# Fitting a nanobody to the active-site face of a thioredoxin

How do you grip a patch of protein that offers almost no charge to pair with? That is the problem posed by this site on thioredoxin from Aphanomyces. Around its redox-active WCGPC motif it presents a tryptophan, a proline, a methionine, several small residues and stretches of exposed backbone.

Target sequence: MTVHEKAFESAADFKAEITKPEYNDKLIIVDFTATWCGPCQAIKPALHDLATAEAGVVFFAIDVDDSDGASGELGISAMPTFHAYKNGNKVGEVVGASIDKLKALVATHK

Starting nanobody (VHH): DVQLVESGGGLVNPGGSLRLSCAASGRTFSIYGMGWFRQAPGKEREFVVAIDRDGRIDDAVSLEGRFTISRDNAKNTVYLQINSLRPEDTAVYYCASLEMRYEGGGWIFKRLNYWGQGTLVTVSS

Predicted structure:
């Protein structure tokens, strides 16, 4: 499973994507990231390893500069930030570049 | 009301070294982290290295330790020592102030507050 790069003009567009039937009952992990953000780039290899290990979990990457409206409406003020969604609802988050916390978040909600 | 002015760029041979300086004016130097970023032609701006207000350093692993940051709070200046220069290091180098925290075993970057004009480093091929 790969990390899917996504861009959205608004939080509403993001919410419309994550409620599609193809994601029903699947955990979605969203990596809010930026190319200038050192820790965001540093965690990407571990994030890709996790995405490979967790085949049933959907991973999105959203660059906050490409999706500034959506990111702002979703309250993203620090990077990296990971949100966890299931069936359209936010079920958790990790702020900061901790793969251990992200693994724990995935284990809790998958 | 806050200015960051980079200097020290220029044309250098591969394998050479440069020291870039970033002079800050205004009141924000000591309360923020300071960082160096670069942008090569046709590429997005990328992280090089940062130092928080307490002197803790976060550096890009892909740059193999060739980039060393230091700060002199008395002079409101941050420096970038660049060693073993390669042609792929050719870029405009920017100094920036940012909110950064080390928390839970990882770095968090919040916001770039102020951004310099940049200084060009060209490494001949």
């Amino acid at each position: 499973m790969t990390v899917h790069e996504k861009a959205f003009e608004s939080a509403a567009d993001f919410k419309a994507e994550i409620t599609k039937p193809e994601y029903n009952d699947k955990l979605i992990i969203v990596d809010f990231t930026a190319t200038w953000c050192g820790p965001c780039q540093a965690i990407k290899p571990a994030l890709h390893d996790l995405a490979t290990a967790e085949a049933g979990v959907v991973f999105f990457a959203i660059d906050v500069d490409d999706s500034d409206g959506a990111s702002g409406e979703l309250g993203i003020s620090a990077m990296p930030t990971f949100h966890a969604y299931k069936n359209g609802n936010k079920v958790g988050e990790v702020v900061g570049a901790s793969i251990d916390k992200l693994k724990a978040l995935v284990a809790t909600h998958k | 009301d806050v200015q960051l002015v980079e200097s020290g760029g220029g044309l250098v041979n591969p394998g050479g070294s440069l020291r870039l300086s970033c002079a800050a004016s205004g009141r924000t130097f000591s309360i923020y982290g300071m960082g160096w970023f670069r942008q090569a032609p046709g590429k997005e701006r990328e992280f090089v290295v940062a130092i928080d207000r307490d002197g803790r350093i976060d550096d890009a692993v892909s740059l193999e330790g060739r980039f060393t940051i230091s700060r002199d709070n008395a002079k409101n200046t941050v420096y970038l020592q660049i060693n073993s220069l390669r042609p792929e290091d050719t870029a405009v180098y920017y100094c920036a102030s940012l909110e950064m925290r080390y928390e839970g075993g990882g770095w968090i970057f919040k916001r770039l507050n102020y951004w310099g004009q940049g200084t060009l480093v060209t490494v001949s091929s």

Every structure and binding effect here is a computer prediction, and none has been measured. Residues are numbered sequentially along each chain, without an antibody numbering scheme.

The starting binder works mostly through CDR3, while its framework residues F37 and F47 meet target W36 and G38. Each design is built on, and compared with, the best one so far, which I call the reference. Mutated positions are always the binder's, and lie in CDR3 unless noted.

## Design 1: position 110

The mutation is K to Q at position 110, where the lysine rests against target A78. The binder bearing it is predicted to engage the target about as tightly as the reference does, so the reference stays. Glutamine keeps the same contact, which suggests that the positive charge contributes little here.

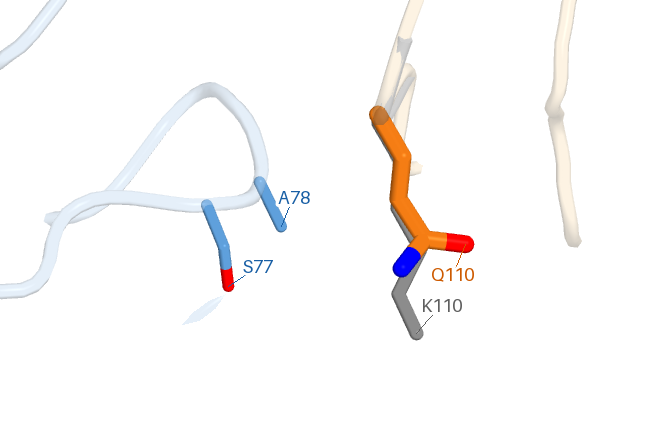
K to Q at position 110 beside target S77 and A78, with the old side chain gray, the new one orange and target residues blue. Here and below, any dashes link polar atoms that lie close in one sampled model; the discussion ignores those that don't recur across predictions.

## Design 2: positions 104 and 109

This design combines G to L at position 104 with F to S at position 109. The glycine only grazes target S98 and K101. The phenylalanine lies against target W36, C37 and P39, and shares a backbone hydrogen bond with M79.

It would seem that the pair leaves predicted affinity far lower, and it is dropped. The model cannot place the binder reliably. Losing a ring that covers the active-site motif is a plausible cause, though the leucine could also distort the loop.

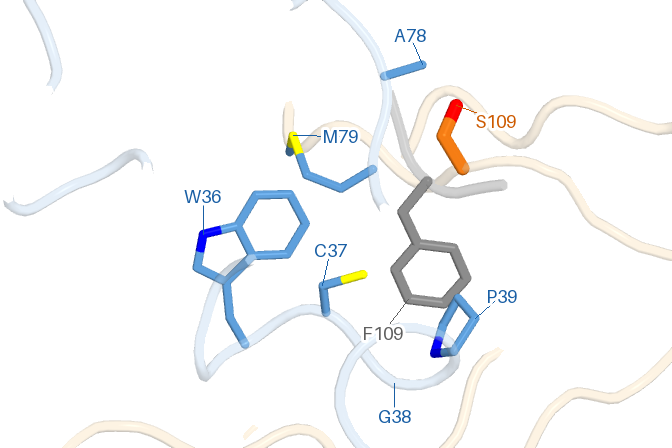
F to S at position 109, laid onto the earlier pose, with target W36, C37, P39 and M79.

## Design 3: positions 105 and 108

Here we have G to A at position 105 and I to H at position 108. The glycine brushes target A97, while the isoleucine nestles against A78, V95 and G96.

For this pair, the model expects binding to fall sharply, and the reference stands. No dependable pose emerges. A polar ring may suit that nonpolar spot poorly, but the glycine's flexibility is lost at the same time.

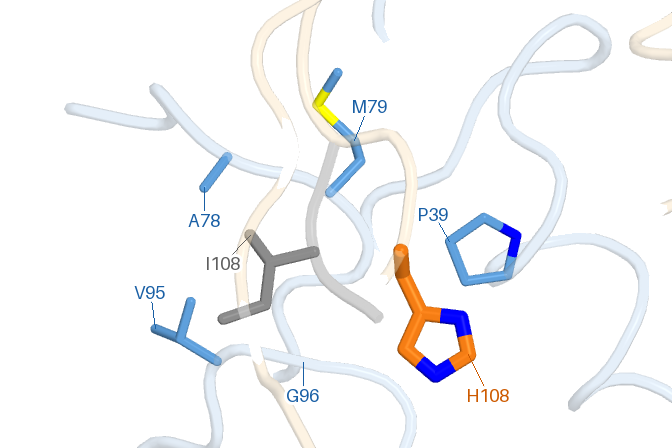
I to H at position 108, laid onto the earlier pose, with target A78, V95 and G96.

## Design 4: positions 110 and 113

The mutations are K to Y at position 110, which touches target A78, and N to H at position 113, which has no lasting contact with the target.

This variant's predicted binding outperforms the reference, and it becomes the new reference with both mutations. Y110 still meets A78, and H113 stays out of contact. A flat ring may cover the alanine better than a flexible lysine does, although neither mutation is tested alone.

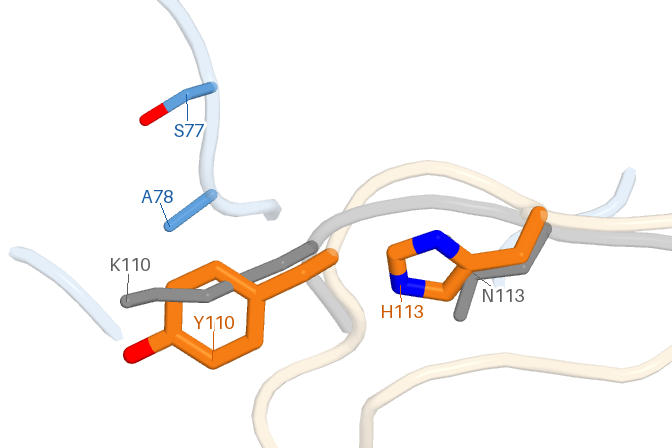
K to Y at position 110 and N to H at position 113, with target S77 and A78.

## Design 5: positions 110 and 112

Let's talk about Y to R at position 110 together with L to I at position 112. The tyrosine sits on target A78 and the leucine on target W36. The pair hurts predicted binding and is set aside.

Both contacts survive, and the binder even gains hydrogen bonds, from E44 to target T35 and between the backbones of W107 and target A97. The contacts therefore don't explain the loss. Either replacement may simply fit its partner less closely.

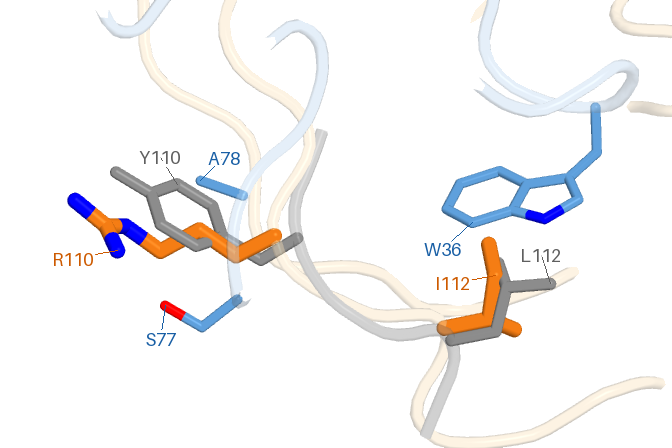
Y to R at position 110 and L to I at position 112, with target W36, S77 and A78.

## Design 6: position 109

Next is F to K at position 109, replacing the ring that covers target W36, C37 and P39. For this variant, the predicted strength of binding shrinks drastically, so phenylalanine stays.

The model finds no convincing complex. This time the position is isolated, and the likely reason is that lysine removes a broad nonpolar face and brings a charge with no partner nearby.

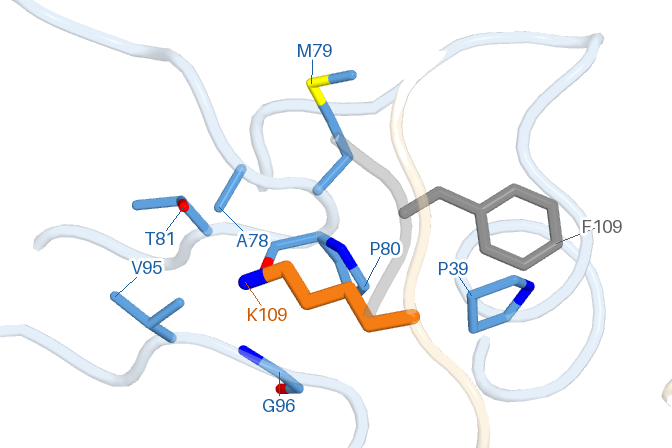
F to K at position 109, laid onto the earlier pose, with target P39, A78, M79 and V95.

## Design 7: position 108

The mutation is I to R at position 108, the residue in contact with target A78, V95 and G96. The binder bearing it is predicted to engage the target far less tightly than the reference does, and is discarded.

Its placement becomes uncertain. Arginine is long and strongly hydrated, and these small nonpolar neighbours probably cannot repay the cost of stripping away its water.

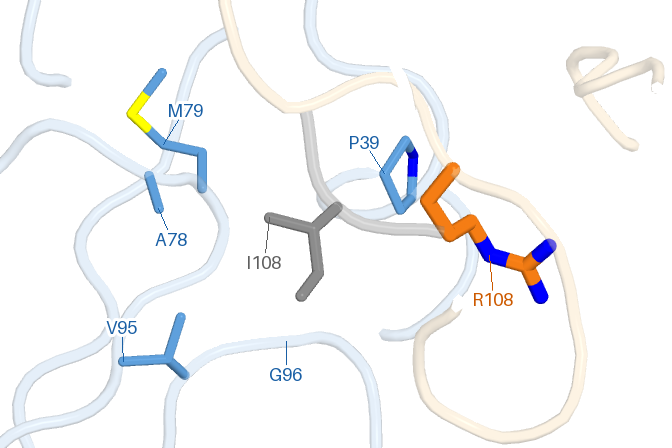
I to R at position 108, laid onto the earlier pose, with target A78, V95 and G96.

## Design 8: positions 108 and 112

Now I to E at position 108 comes with L to F at position 112. The old residues touch the target's A78, V95 and G96 patch and its W36, respectively.

It would seem that these leave predicted affinity much lower, and neither is kept. Again there is no trustworthy pose. Taken with design 7, this hints that position 108 tolerates neither charge, though the bulkier residue at 112 may share the blame.

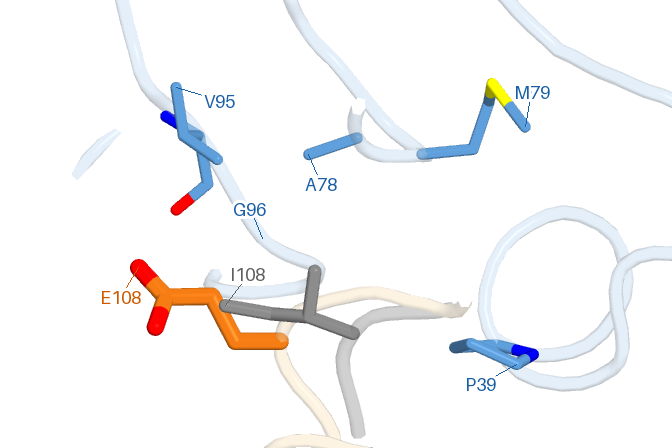
I to E at position 108, laid onto the earlier pose, with target A78, V95 and G96.

## Design 9: position 107

This one is W to K at position 107, where the indole leans on target P39. The model expects binding to fall steeply, so tryptophan remains.

The variant has no well-defined binding mode. Proline rings stack well against aromatic faces, and lysine presumably cannot replace that interaction.

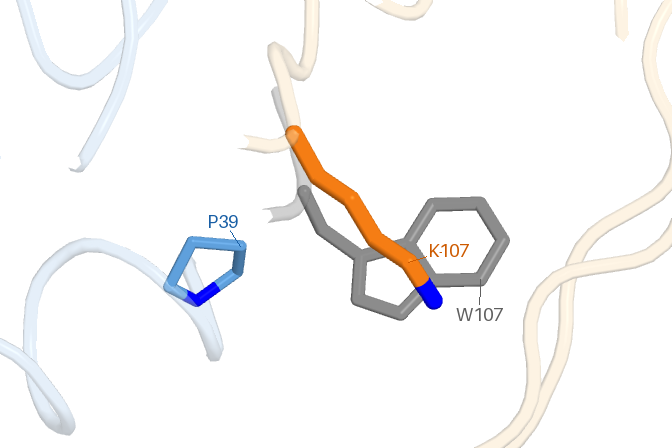
W to K at position 107, with target P39.

## Design 10: positions 57 and 108

The mutations are I to T at position 57, a CDR2 residue with no regular target contact, and I to V at position 108, against target A78, V95 and G96. The variant's predicted binding underperforms the reference, which is retained.

V108 reaches A78 and V95 but misses G96, and binder E44 no longer rests on target T35. Valine, one carbon shorter, may underfill the space, but an indirect effect of T57 cannot be excluded.

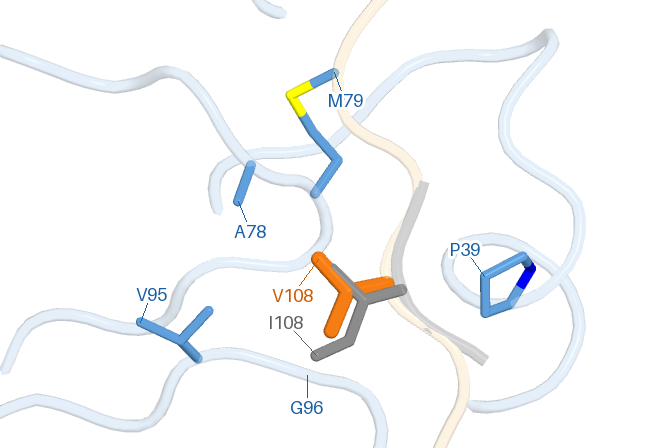
I to V at position 108, with target A78, V95 and G96.

## Design 11: position 109

Consider F to Y at position 109, which adds a hydroxyl to the ring lying on target W36, C37 and P39. It helps predicted binding greatly, and this design becomes the reference.

Y109 keeps those contacts and the backbone hydrogen bond to target M79, and also reaches G38. Meanwhile binder E44 loses touch with target T35, and binder I108 with G96. The ring may be seated better, but no new hydrogen bond appears, and the contacts hardly account for so large a gain.

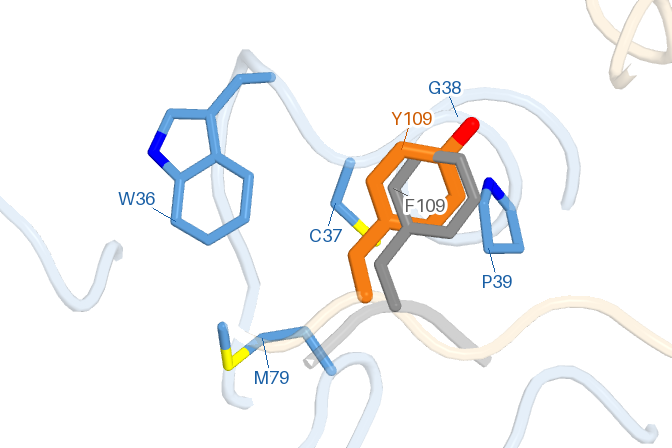
F to Y at position 109, with target W36, C37, G38, P39 and M79.

## Design 12: positions 111 and 112

Here R to F at position 111 joins L to F at position 112. The arginine only skims target W36, while the leucine sits firmly against it. For this variant, the predicted strength of binding shrinks severely, and it is not carried forward.

F111 spreads over target W36, V64, I76, S77 and M79, with a backbone hydrogen bond to S77, and binder E44 and R45 gain contacts around target T35 and W36. However, F112 leaves W36 and binder I108 leaves target A78. The loop seems to rearrange, giving up contacts worth more than those it gains.

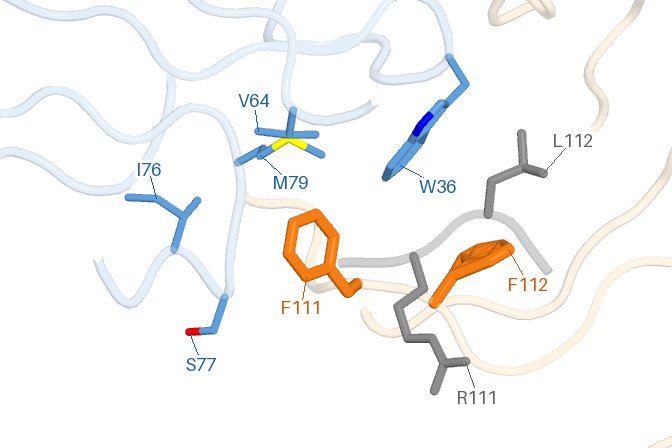
R to F at position 111 and L to F at position 112, with target W36, V64, I76, S77 and M79.

## Design 13: position 106

The mutation is G to L at position 106, where the glycine makes no persistent target contact. The binder bearing it is predicted to engage the target more tightly than the reference does, and takes over as the reference.

L106 settles onto target G96, while binder Y109 gives up its contact with target G38. Glycine leaves the target's backbone exposed, and leucine probably extends the nonpolar interface by covering it.

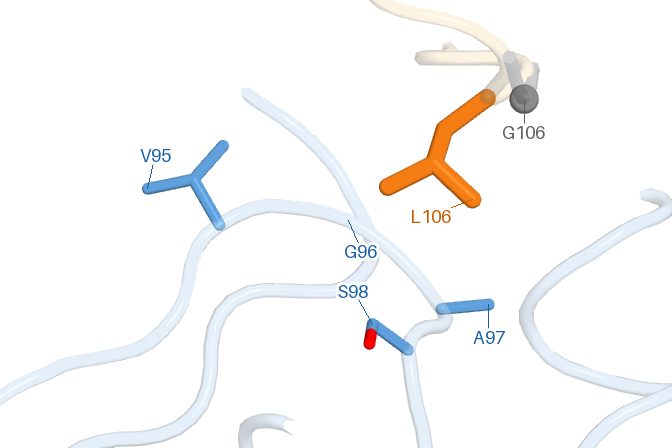
G to L at position 106, with target V95, G96, A97 and S98.

## Design 14: position 111

Next comes R to K at position 111, at the fringe of target W36. It would seem that this leaves predicted affinity about where it was, so arginine stays. Lysine makes the same glancing contact, as you might expect from a conservative swap at the edge of an interface.

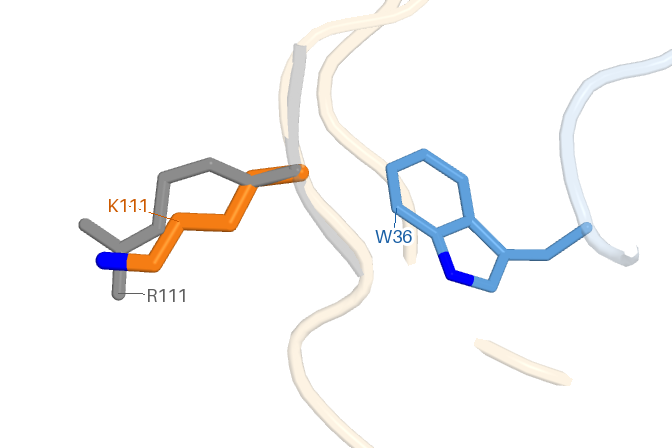
R to K at position 111, with target W36.

## Design 15: positions 57 and 110

This design pairs I to T at position 57, in CDR2 and out of steady contact, with Y to G at position 110, on target A78. The model expects binding to fall a long way, and the reference is unchanged.

G110 loses A78 and merely brushes target W36, S77 and M79, although binder Y109 regains target G38. Removing the ring and loosening the backbone is the likelier cause, but T57 is again not tested separately.

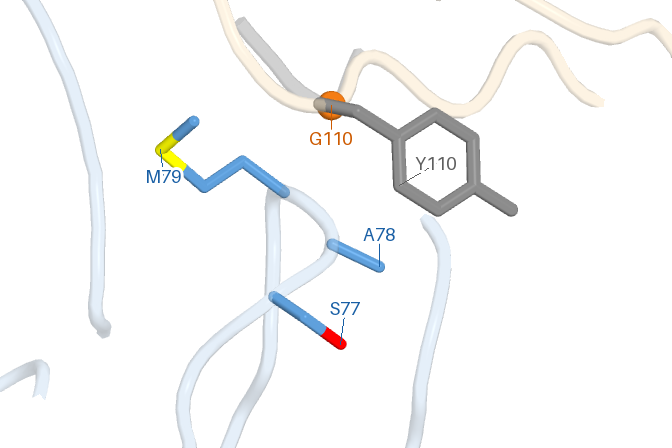
Y to G at position 110, with target S77, A78 and M79.

## Design 16: positions 108 and 111

The mutations are I to L at position 108, now touching target A78 and V95, and R to T at position 111, grazing W36. The variant's predicted binding roughly parallels the reference, so neither is adopted.

Both positions keep their contacts, and binder V61 picks up target A42. Unless the effects cancel, position 108 accepts another aliphatic residue of the same size, and position 111 does not need its charge.

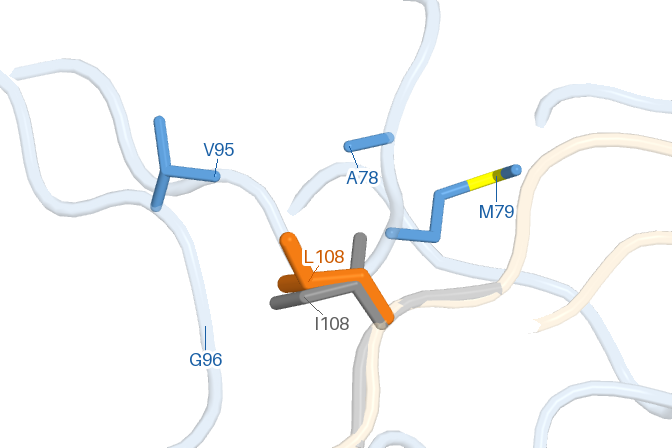
I to L at position 108, with target A78, M79, V95 and G96.

## Design 17: position 112

Let's talk about L to Y at position 112, where leucine lies against target W36. It hurts predicted binding badly, and leucine is kept.

Y112 makes no stable contact with the target, just like F112 in design 12. With this mutation isolated, the likely reading is that an aromatic ring does not fit the space that leucine fills beside W36.

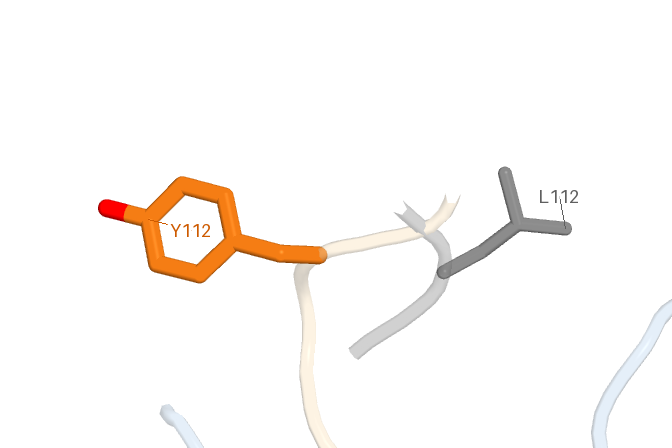
L to Y at position 112, with the old binder laid onto the new pose and no target residue close enough to draw.

## Design 18: position 106

This is L to D at position 106, the residue covering target G96. For this variant, the predicted strength of binding shrinks, so the reference holds.

Aspartate loses the contact, probably because a short, charged side chain prefers water. That supports the idea that leucine's nonpolar surface matters here, beyond simply replacing a flexible glycine.

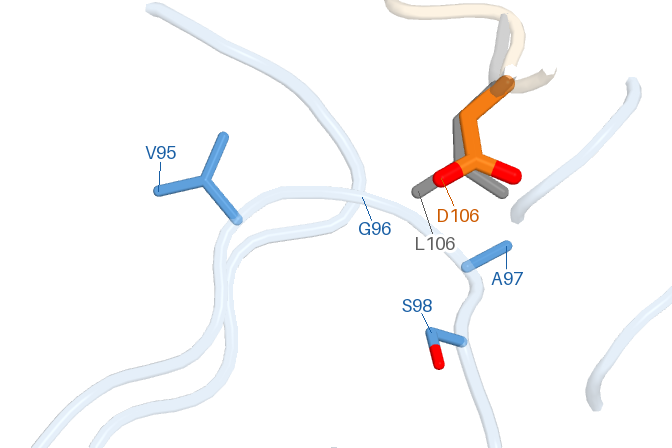
L to D at position 106, with target V95, G96, A97 and S98.

## Design 19: positions 106 and 109

Here L to Y at position 106, on target G96, comes with Y to W at position 109, on target W36, C37 and P39. The binder bearing both is predicted to engage the target far less tightly than the reference does, and is dropped.

Y106 reaches target G96, A97, S98 and K101, hydrogen bonding to the lysine. W109 keeps the old contacts and adds G38. Binder W107 gains a backbone hydrogen bond to target A97, and binder I108 trades target A78 for G96. These contacts don't explain the loss, although two larger rings might strain the loop.

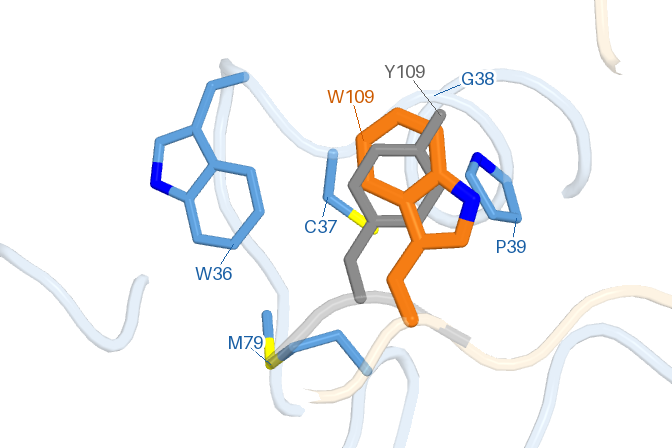
Y to W at position 109, with target W36, C37, G38, P39 and M79.

## What this target wants from a binder

The best overall is design 13. It carries G to L at position 106, F to Y at 109, K to Y at 110 and N to H at 113. Its modelled interface is confident, and its predicted binding is far better than that of the starting nanobody.

Final sequence: DVQLVESGGGLVNPGGSLRLSCAASGRTFSIYGMGWFRQAPGKEREFVVAIDRDGRIDDAVSLEGRFTISRDNAKNTVYLQINSLRPEDTAVYYCASLEMRYEGGLWIYYRLHYWGQGTLVTVSS

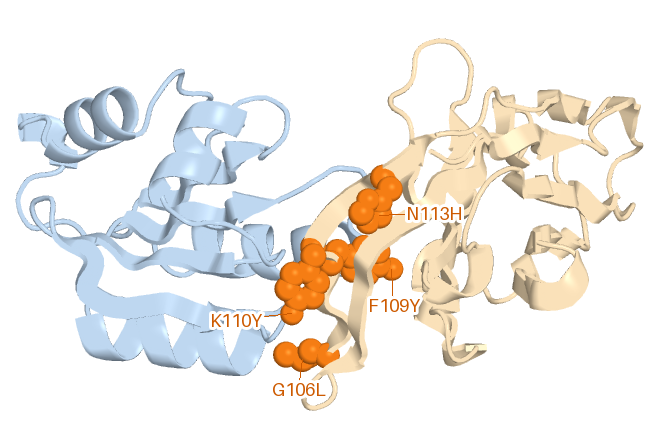
The whole final complex, with the target pale blue, the binder pale orange and side chains that differ from the start as orange spheres.

The predictions favor a closely fitted run of nonpolar and aromatic CDR3 side chains, backed by framework F37 and F47 on target W36 and G38. At its centre they favor tyrosine at binder position 109, covering target W36, C37 and P39 while its backbone bonds to M79. Tryptophan suits 107, against target P39, and tyrosine appears to suit 110, against A78.

Elsewhere they favor medium-sized aliphatic residues: leucine at 106 over target G96, isoleucine or leucine at 108 against A78 and V95, and leucine at 112 beside W36. Position 111 looks tolerant of lysine or threonine, and the contribution of H113 is unresolved.

They disfavor the charged residues tried at positions 106 through 109, aromatic rings at 112 and, less certainly, smaller side chains at 108 through 110. Extra bulk that reaches more of the target is no guarantee either, since the predictions favor keeping the central contacts well seated over adding new ones.